# Nanobody variants against UPF0102 protein OSCT_0607

The target is UPF0102 protein OSCT_0607, from Chloroflexota.

Target sequence: MPSPRRSLGDFGEAAAHAYLLRQGYRILARNWRCSRGELDLVAQDGDQIVFVEVRTRRSSGPISPEESITPTKRQRLLRLAMIYLDQSDLPSTSACRIDLIAVEVDRQGRVARLDHLISAVEEE

Starting nanobody, numbered sequentially along the chain: QLQLVESGGGLVQAGGSMRLSCAASGTISKAVVGWHRQAPGKQRELVAKIFDDVTIYDDSVKGRFTISRDNTKNTVYLQMNSLKVEDTAVYYCAAKLGILRPRVYWGQGTQVTVSS

Folding the sequences together gives this model.
């Protein structure tokens, strides 16, 4: 079980972080913040910058986490990605993407399921 | 293909003001639009950019320059006040369409010369 000092969201983000490392990603930032909000994870897949939104829940939810990305949340993630990229040394034409990792946690506090949805957020 | 046309450059005395305009041939309301400059013998550097309601300025121009956008005219402006000789450069308008798969378009540039 997660400790009392660690939220379900913190556990899910740690699981996503470990998963990305196992898949060969380089982690560039975790819980990156600016005045407009925060990004859960920023990773690098080869030459591509990957912004990762992490959704965590117990295994009883009626709606898939990937179905809950609203137009408002999409716009927020795109704005945050732009701000992050502005502070980086990367070329202005560098490609990037926004992925979703959905983490489901069982009663024992273990990862019951982890789904990585590549390019879950598009601009249009 | 987006086309960008700068105007408003010229000769100005130090301490003076000048306004640059960048007219786009298409919609730029969702683009990252900015001004860069290149002085002789130096690298092109960012001056200012605007995306949505976010503006970003190089430290050398903060408080003196203001970027703004009129989406109904597809035009971006750079108001330059308290001009210094070191502001002398060719000023380029750039527009970046898309964040995830960006395409960058540049204007031809307009000369700004600040005399002492």
């Amino acid at each position: 079980m997660p400790s009392p000092r660690r939220s379900l969201g913190d556990f899910g983000e740690a699981a996503a972080h470990a998963y990305l490392l196992r898949q060969g990603y380089r982690i560039l930032a975790r819980n990156w913040r600016c005045s407009r909000g925060e990004l859960d994870l920023v990773a690098q897949d080869g030459d591509q910058i990957v912004f990762v939104e992490v959704r965590t829940r117990r295994s009883s939810g009626p709606i898939s986490p990937e179905e809950s990305i609203t137009p408002t949340k999409r716009q927020r993630l795109l704005r945050l990605a732009m701000i992050y990229l502005d502070q980086s040394d990367l070329p202005s034409t560098s490609a990037c993407r926004i992925d979703l990792i959905a983490v489901e946690v069982d009663r024992q506090g273990r990862v019951a399921r982890l789904d990585h949805l590549i390019s879950a957020v598009e601009e249009e | 293909q987006l086309q960008l046309v700068e105007s408003g450059g010229g000769l100005v005395q130090a301490g003076g003001s000048m306004r640059l305009s960048c007219a786009a041939s298409g919609t730029i309301s969702k683009a990252v639009v900015g001004w860069h400059r290149q002085a002789p013998g130096k690298q092109r550097e960012l001056v200012a950019k605007i995306f949505d309601d976010v503006t970003i300025y190089d430290d050398s121009v903060k408080g003196r320059f203001t970027i703004s956008r009129d989406n109904t005219k597809n035009t971006v402006y750079l108001q330059m006040n308290s001009l210094k000789v070191e502001d002398t450069a060719v000023y380029y308008c750039a527009a970046k369409l898309g964040i995830l798969r960006p395409r960058v378009y540049w204007g031809q540039g307009t000369q700004v010369t600040v005399s002492s």

All structures and outcomes here are computed predictions, not laboratory measurements.

## Ile99Val

In the binder's CDR3 loop, Ile99 rests against target Leu78 and Met82, and its backbone hydrogen-bonds to Glu123. The Ile99Val mutant is predicted to bind about equally well, so the starting design remains the incumbent. Valine keeps these contacts and adds target Ala81, suggesting that either branched side chain suits this hydrophobic helix face.

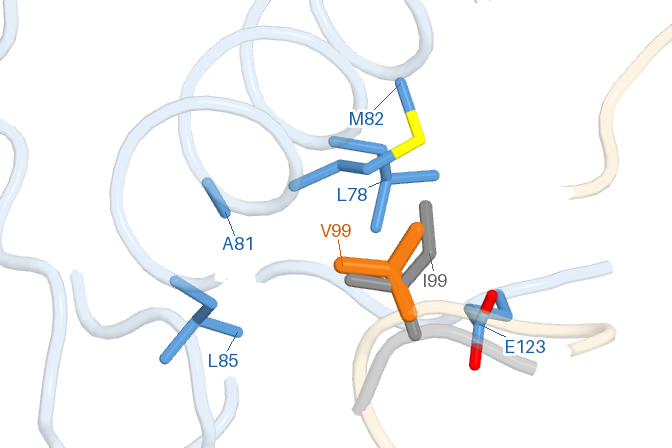
Ile99Val beside target Leu78, Ala81 and Met82, with the old side chain gray, the new one orange and target residues blue. Dashes in these pictures mark polar contacts in a single prediction; the description keeps to bonds found in a majority of the models.

## Pro102Ile

Pro102, also in CDR3, lies against target loop residues Thr93 and Ser94. If the binder undergoes Pro102Ile, the complex is expected to form far less readily, and the change is dropped. No reliable pose emerges. Isoleucine may be awkward here because it branches close to the backbone and lacks proline's restraining ring.

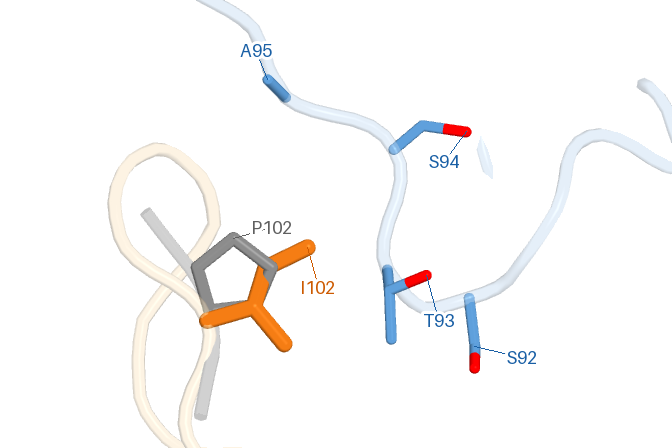
Pro102Ile near target Ser92, Thr93, Ser94 and Ala95.

## Lys49Phe, Asp53Gln and Pro102Ser

In CDR2, Lys49 and Asp53 form salt bridges with target Asp86 and Arg36, respectively, while binder Pro102 meets the Thr93 loop. For this mutant, predicted binding strength shrinks, and the incumbent stays.

Phe49 contacts target Met82 and Asp86, but both bridges disappear and Ser102 finds no lasting partner. Binder Leu100 also loses its backbone hydrogen bond to target Cys96. Added packing along the helix apparently cannot repay these losses.

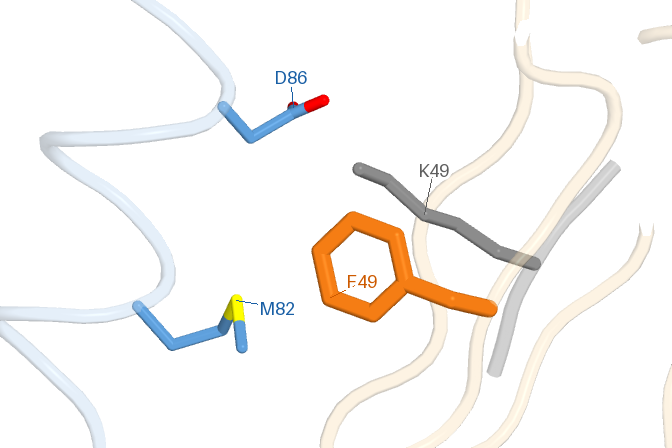
Lys49Phe beside target Met82 and Asp86.

## Asp53Tyr

Binder Asp53 pairs with the positive charge of target Arg36. The Asp53Tyr mutant is predicted to bind better and becomes the incumbent.

Tyrosine lies against target Arg36 and Arg79 and hydrogen-bonds to the latter. Nearby, binder Phe51 reaches target Leu78, and binder Asp52 gains a hydrogen bond to Gln75. An aromatic ring offers arginine a broad surface, which, with these neighboring gains, probably outweighs the lost salt bridge.

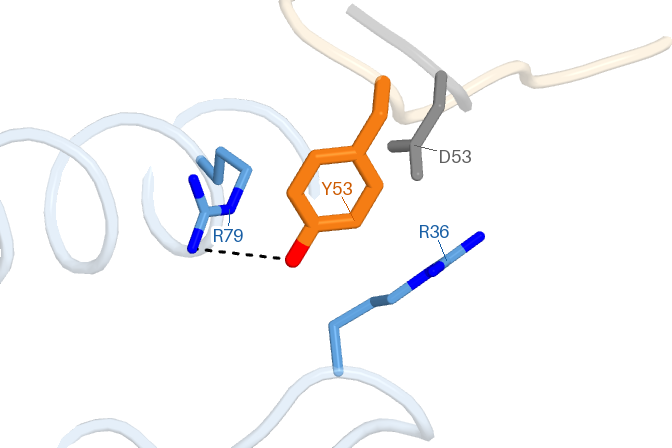
Asp53Tyr with target Arg36 and Arg79.

## Tyr53Asp, Ile56His and Lys96Leu

Binder Tyr53 engages the two arginines, Ile56 touches target Met82 and Asp86, and Lys96 hydrogen-bonds to the target backbone at Ser92. With all three changed, the modelled complex forms far less readily, and the mutant is set aside.

Neither Asp53 nor His56 holds a stable contact, and Leu96 only grazes the target. Since aspartate serves at position 53 in the starting design, the other changes probably contribute to the damage.

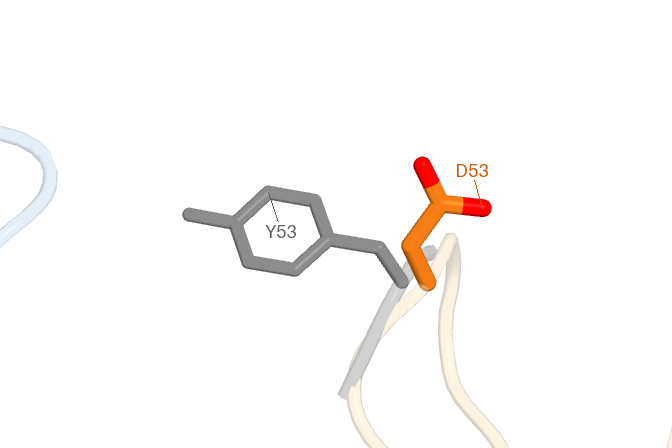
Tyr53Asp, with the old binder overlaid on the new pose and no target residue near enough to draw.

## Gly98His, Leu100Trp and Pro102His

Binder Gly98 brushes target Glu123, and Pro102 borders the Thr93 loop. Between them, Leu100 nestles among target Leu78, Cys96, Arg97, Ile98 and Glu123. For this mutant, computed binding strength falls steeply, and the incumbent stands. The binder cannot be placed with confidence; three added rings may be more than this part of the interface can accommodate.

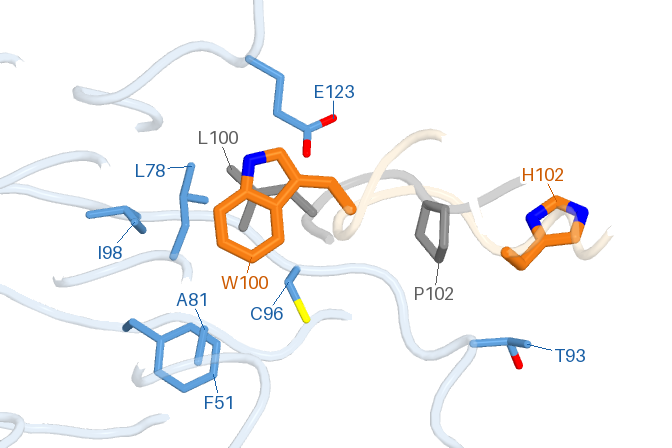
Leu100Trp and Pro102His among target Leu78, Thr93, Cys96, Ile98 and Glu123.

## Phe51Tyr

Phe51 of CDR2 covers Leu78, Arg79 and Met82 on the target helix. The Phe51Tyr mutant is predicted to bind better and is carried forward. The ring retains all three neighbors, while its new hydroxyl hydrogen-bonds to target Gln75. The likely advantage is a polar interaction gained without sacrificing packing.

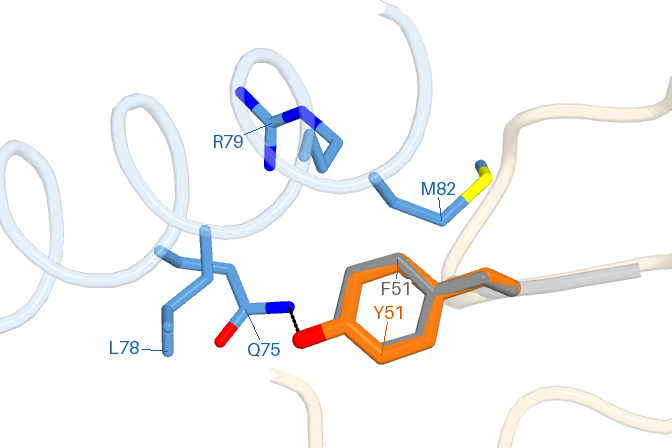
Phe51Tyr against target Gln75, Leu78, Arg79 and Met82.

## Val32Phe, Tyr51Met and Val104Ser

Val32 of CDR1 lightly touches target Met82, binder Tyr51 spans the helix face, and Val104 meets target Thr93. If the binder takes these changes, the complex is expected to form far less readily, so none is kept. There is no trustworthy pose to explain why, although losing the ring at 51 and crowding position 32 are both plausible causes.

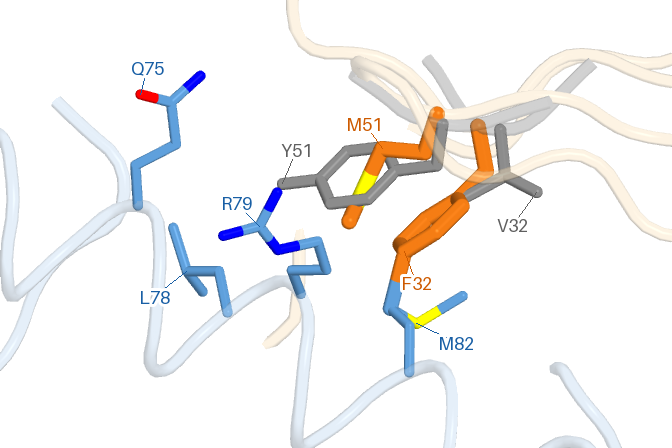
Tyr51Met and Val32Phe near target Gln75, Leu78, Arg79 and Met82.

## Lys96Arg, Ile99Val and Pro102Gly

Binder Lys96 bonds to target Ser92, Ile99 contacts the helix and target Glu123, and Pro102 rests on target Thr93 and Ser94. For this mutant, predicted affinity declines, leaving the incumbent in place.

Arg96 hydrogen-bonds to the target backbone at both Ser92 and Ser94, but Gly102 makes no persistent contact, and binder Val104 leaves Thr93. Because Ile99Val alone is roughly neutral in the starting design, suspicion falls on glycine's flexibility and missing side chain, though arginine is not cleared.

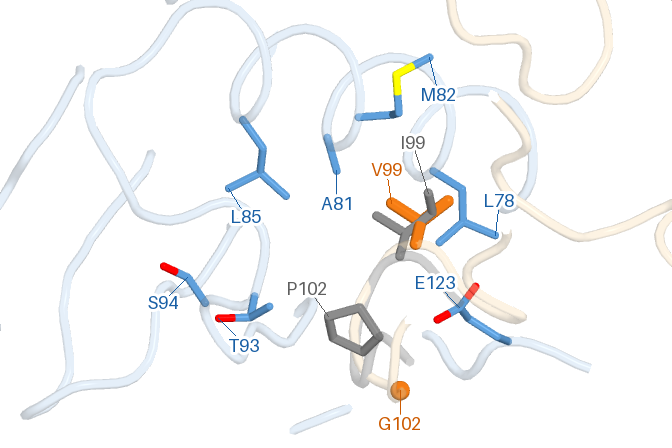
Ile99Val and Pro102Gly with target Leu78, Ala81, Met82, Thr93 and Ser94.

## Lys49Ile, Lys96Thr and Gly98Lys

The binder's Lys49 and Lys96 hold target Asp86 and Ser92, respectively, while Gly98 skirts target Glu123. This mutant is predicted to bind worse and is not retained.

Ile49 still touches Asp86 but cannot pair with its charge, and Thr96 has no steady partner. Lys98 settles against Glu123, which seemingly does not compensate for two lost polar links.

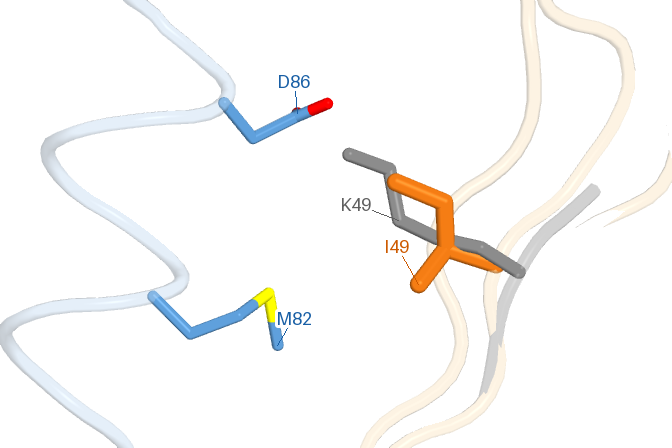
Lys49Ile beside target Met82 and Asp86.

## Tyr53Asp, Ile99Val and Pro102Gln

Binder Tyr53 lies against target Arg36 and Arg79, Ile99 against the helix, and Pro102 against the target's Thr93 loop. With these changes, the complex is predicted to form more readily, and all three pass into the new incumbent.

Asp53 now forms salt bridges with both arginines, and Val99 adds target Ala81. Gln102 extends along target Thr93, Ser94 and Ala95, hydrogen-bonding to the Thr93 backbone. These gains appear to outweigh losses that include binder Leu100's hydrogen bond to target Cys96. No single change can be credited, but the return of aspartate suggests that a residue's value depends on its surroundings.

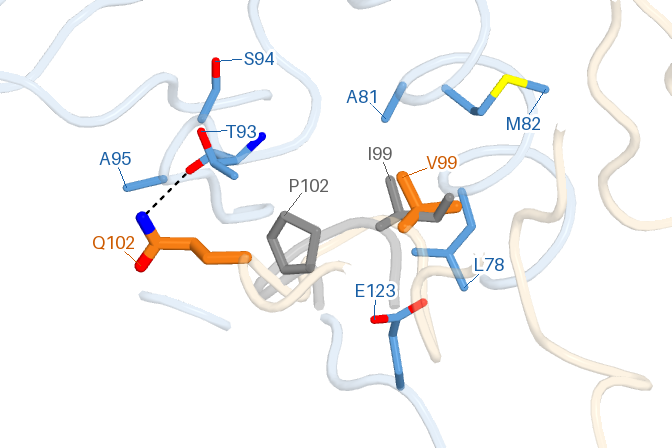
Ile99Val and Pro102Gln with target Leu78, Ala81, Met82, Thr93, Ser94 and Ala95.

## Ile56Phe, Gly98Glu and Val99Ile

Binder Ile56 contacts target Met82 and Asp86, Gly98 just reaches target Glu123, and Val99 sits on the helix. For this mutant, modelled binding strength drops sharply, and the incumbent is unchanged.

Glu98 brings a negative charge close to Glu123, making repulsion a likely cause. Phe56 adds target Ile83, but its bulk may also disturb the fit: binder Tyr51 loses Leu78, and binder Asp52 loses its hydrogen bond to Gln75.

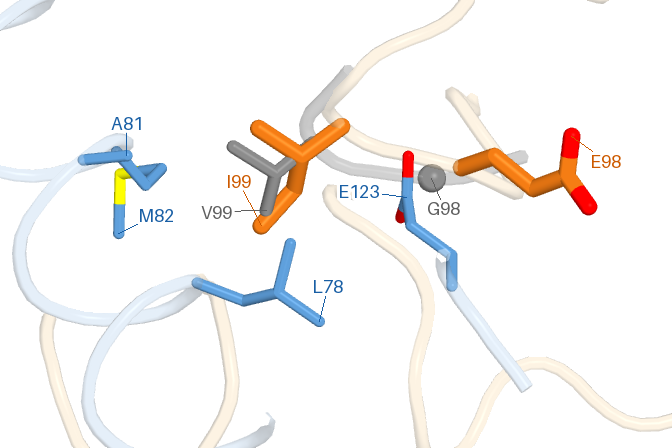
Val99Ile and Gly98Glu near target Leu78, Ala81, Met82 and Glu123.

## Lys30Arg, Tyr51Asp and Leu100Thr

Lys30 of CDR1 has only glancing contact with target Glu124, whereas binder Tyr51 and Leu100 press against the helix and the adjoining strand. The mutant is predicted to bind far worse and is discarded. No dependable pose is available, but replacing two large packing residues with smaller, polar ones probably strips the interface of its core.

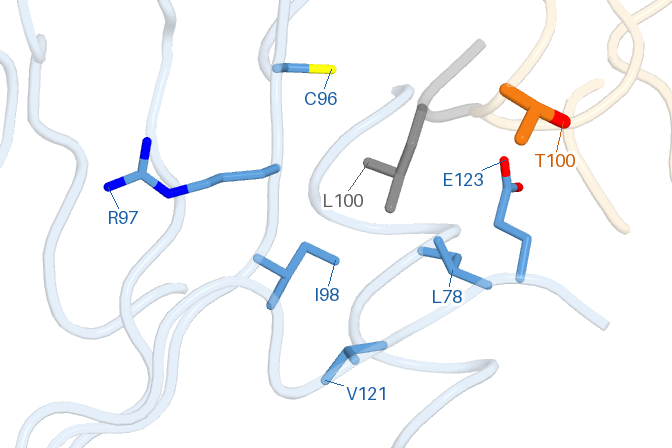
Leu100Thr, overlaid on the earlier design's pose, among target Leu78, Cys96, Arg97, Ile98, Val121 and Glu123.

## Lys96Arg, Gln102Gly and Arg103Lys

Binder Lys96 and Gln102 hydrogen-bond to the target backbone at Ser92 and Thr93, while binder Arg103 has no consistent partner. After these changes, the complex is expected to form far less readily, so the incumbent remains.

Arg96 merely skims the loop, and neither Gly102 nor Lys103 engages the target steadily. Binder Leu100 recovers its bond to target Cys96, but the loosened hold on the loop seems to matter more.

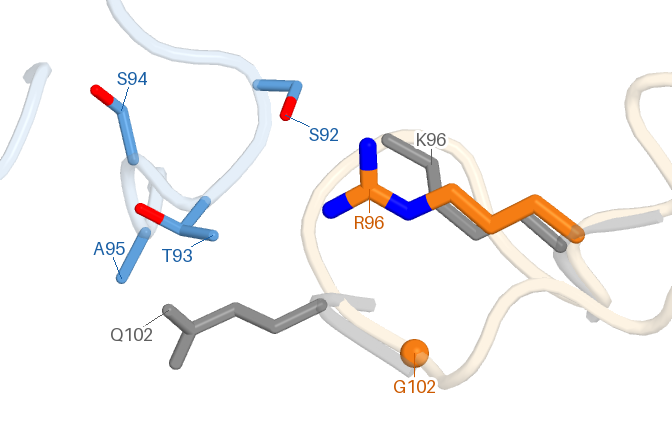
Gln102Gly and Lys96Arg along target Ser92, Thr93, Ser94 and Ala95.

## Gly98Arg

Binder Gly98 makes only faint contact with target Glu123. For the Gly98Arg mutant, predicted binding strength shrinks, and glycine is kept. Arginine lies against Glu123 without forming a salt bridge, while neighboring binder Val99 loses target Leu78 and Ala81. A long side chain here may shift CDR3 on the helix even when its charge looks complementary.

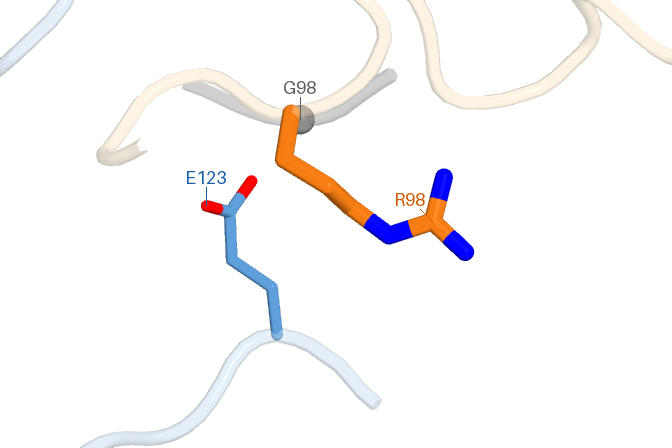
Gly98Arg beside target Glu123.

## Tyr51Leu

Binder Tyr51 hydrogen-bonds to target Gln75 and covers Leu78, Arg79 and Met82. The Tyr51Leu mutant is predicted to bind far worse, so tyrosine stays.

Leucine keeps only Arg79 and Met82. Binder Asp52 also loses its packing against Gln75, and binder Asp53 its salt bridge to Arg79. Hydrophobicity alone seems insufficient: the ring's reach and shape may help position the rest of CDR2.

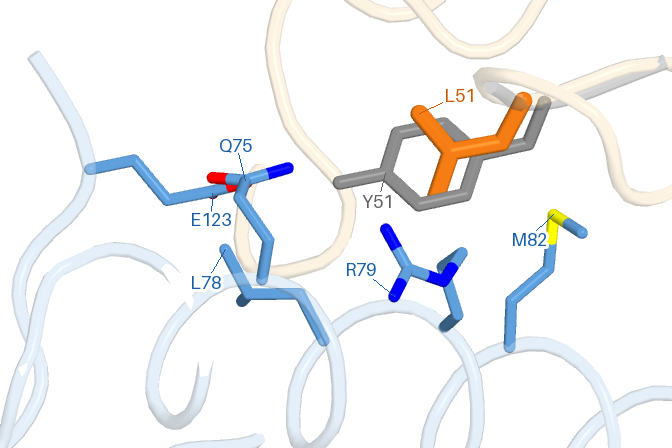
Tyr51Leu with target Gln75, Leu78, Arg79 and Met82.

## The final design

The best design overall is the incumbent produced by Tyr53Asp, Ile99Val and Pro102Gln. It differs from the start by Phe51Tyr, Ile99Val and Pro102Gln, and it is predicted to bind far better, with a confidently modelled interface.

Final sequence: QLQLVESGGGLVQAGGSMRLSCAASGTISKAVVGWHRQAPGKQRELVAKIYDDVTIYDDSVKGRFTISRDNTKNTVYLQMNSLKVEDTAVYYCAAKLGVLRQRVYWGQGTQVTVSS

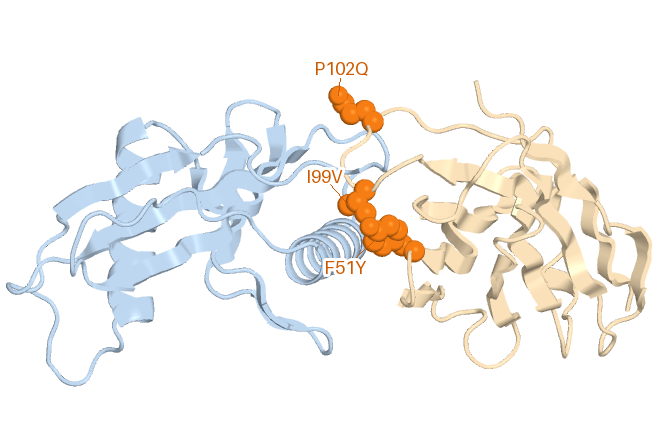
The final complex, with the target pale blue, the binder pale orange and side chains that differ from the start as orange spheres.

## What the target wants from a binder

The predictions favor close packing around target Leu78 and Met82. Tyrosine at binder position 51 covers this helix face and bonds to Gln75. Valine or isoleucine fits at 99, Ile56 extends the binder's coverage, and its Leu100 reaches the adjoining strand.

Around this core, they favor polar partners: lysine at 49 for target Asp86, aspartate at 52 for Arg79, and aspartate or tyrosine at 53, depending on context, for Arg36 and Arg79. Lysine at 96 and glutamine at 102 supply hydrogen bonds to the target's loop backbone, with proline a workable alternative at 102.

Single changes argue against leucine at 51, arginine at 98 and isoleucine at 102. With less certainty, the combined mutants also disfavor removing the charge at 49, replacing Leu100, putting glycine at 102, or setting an acid beside target Glu123. At position 98, the predictions favor leaving glycine in place.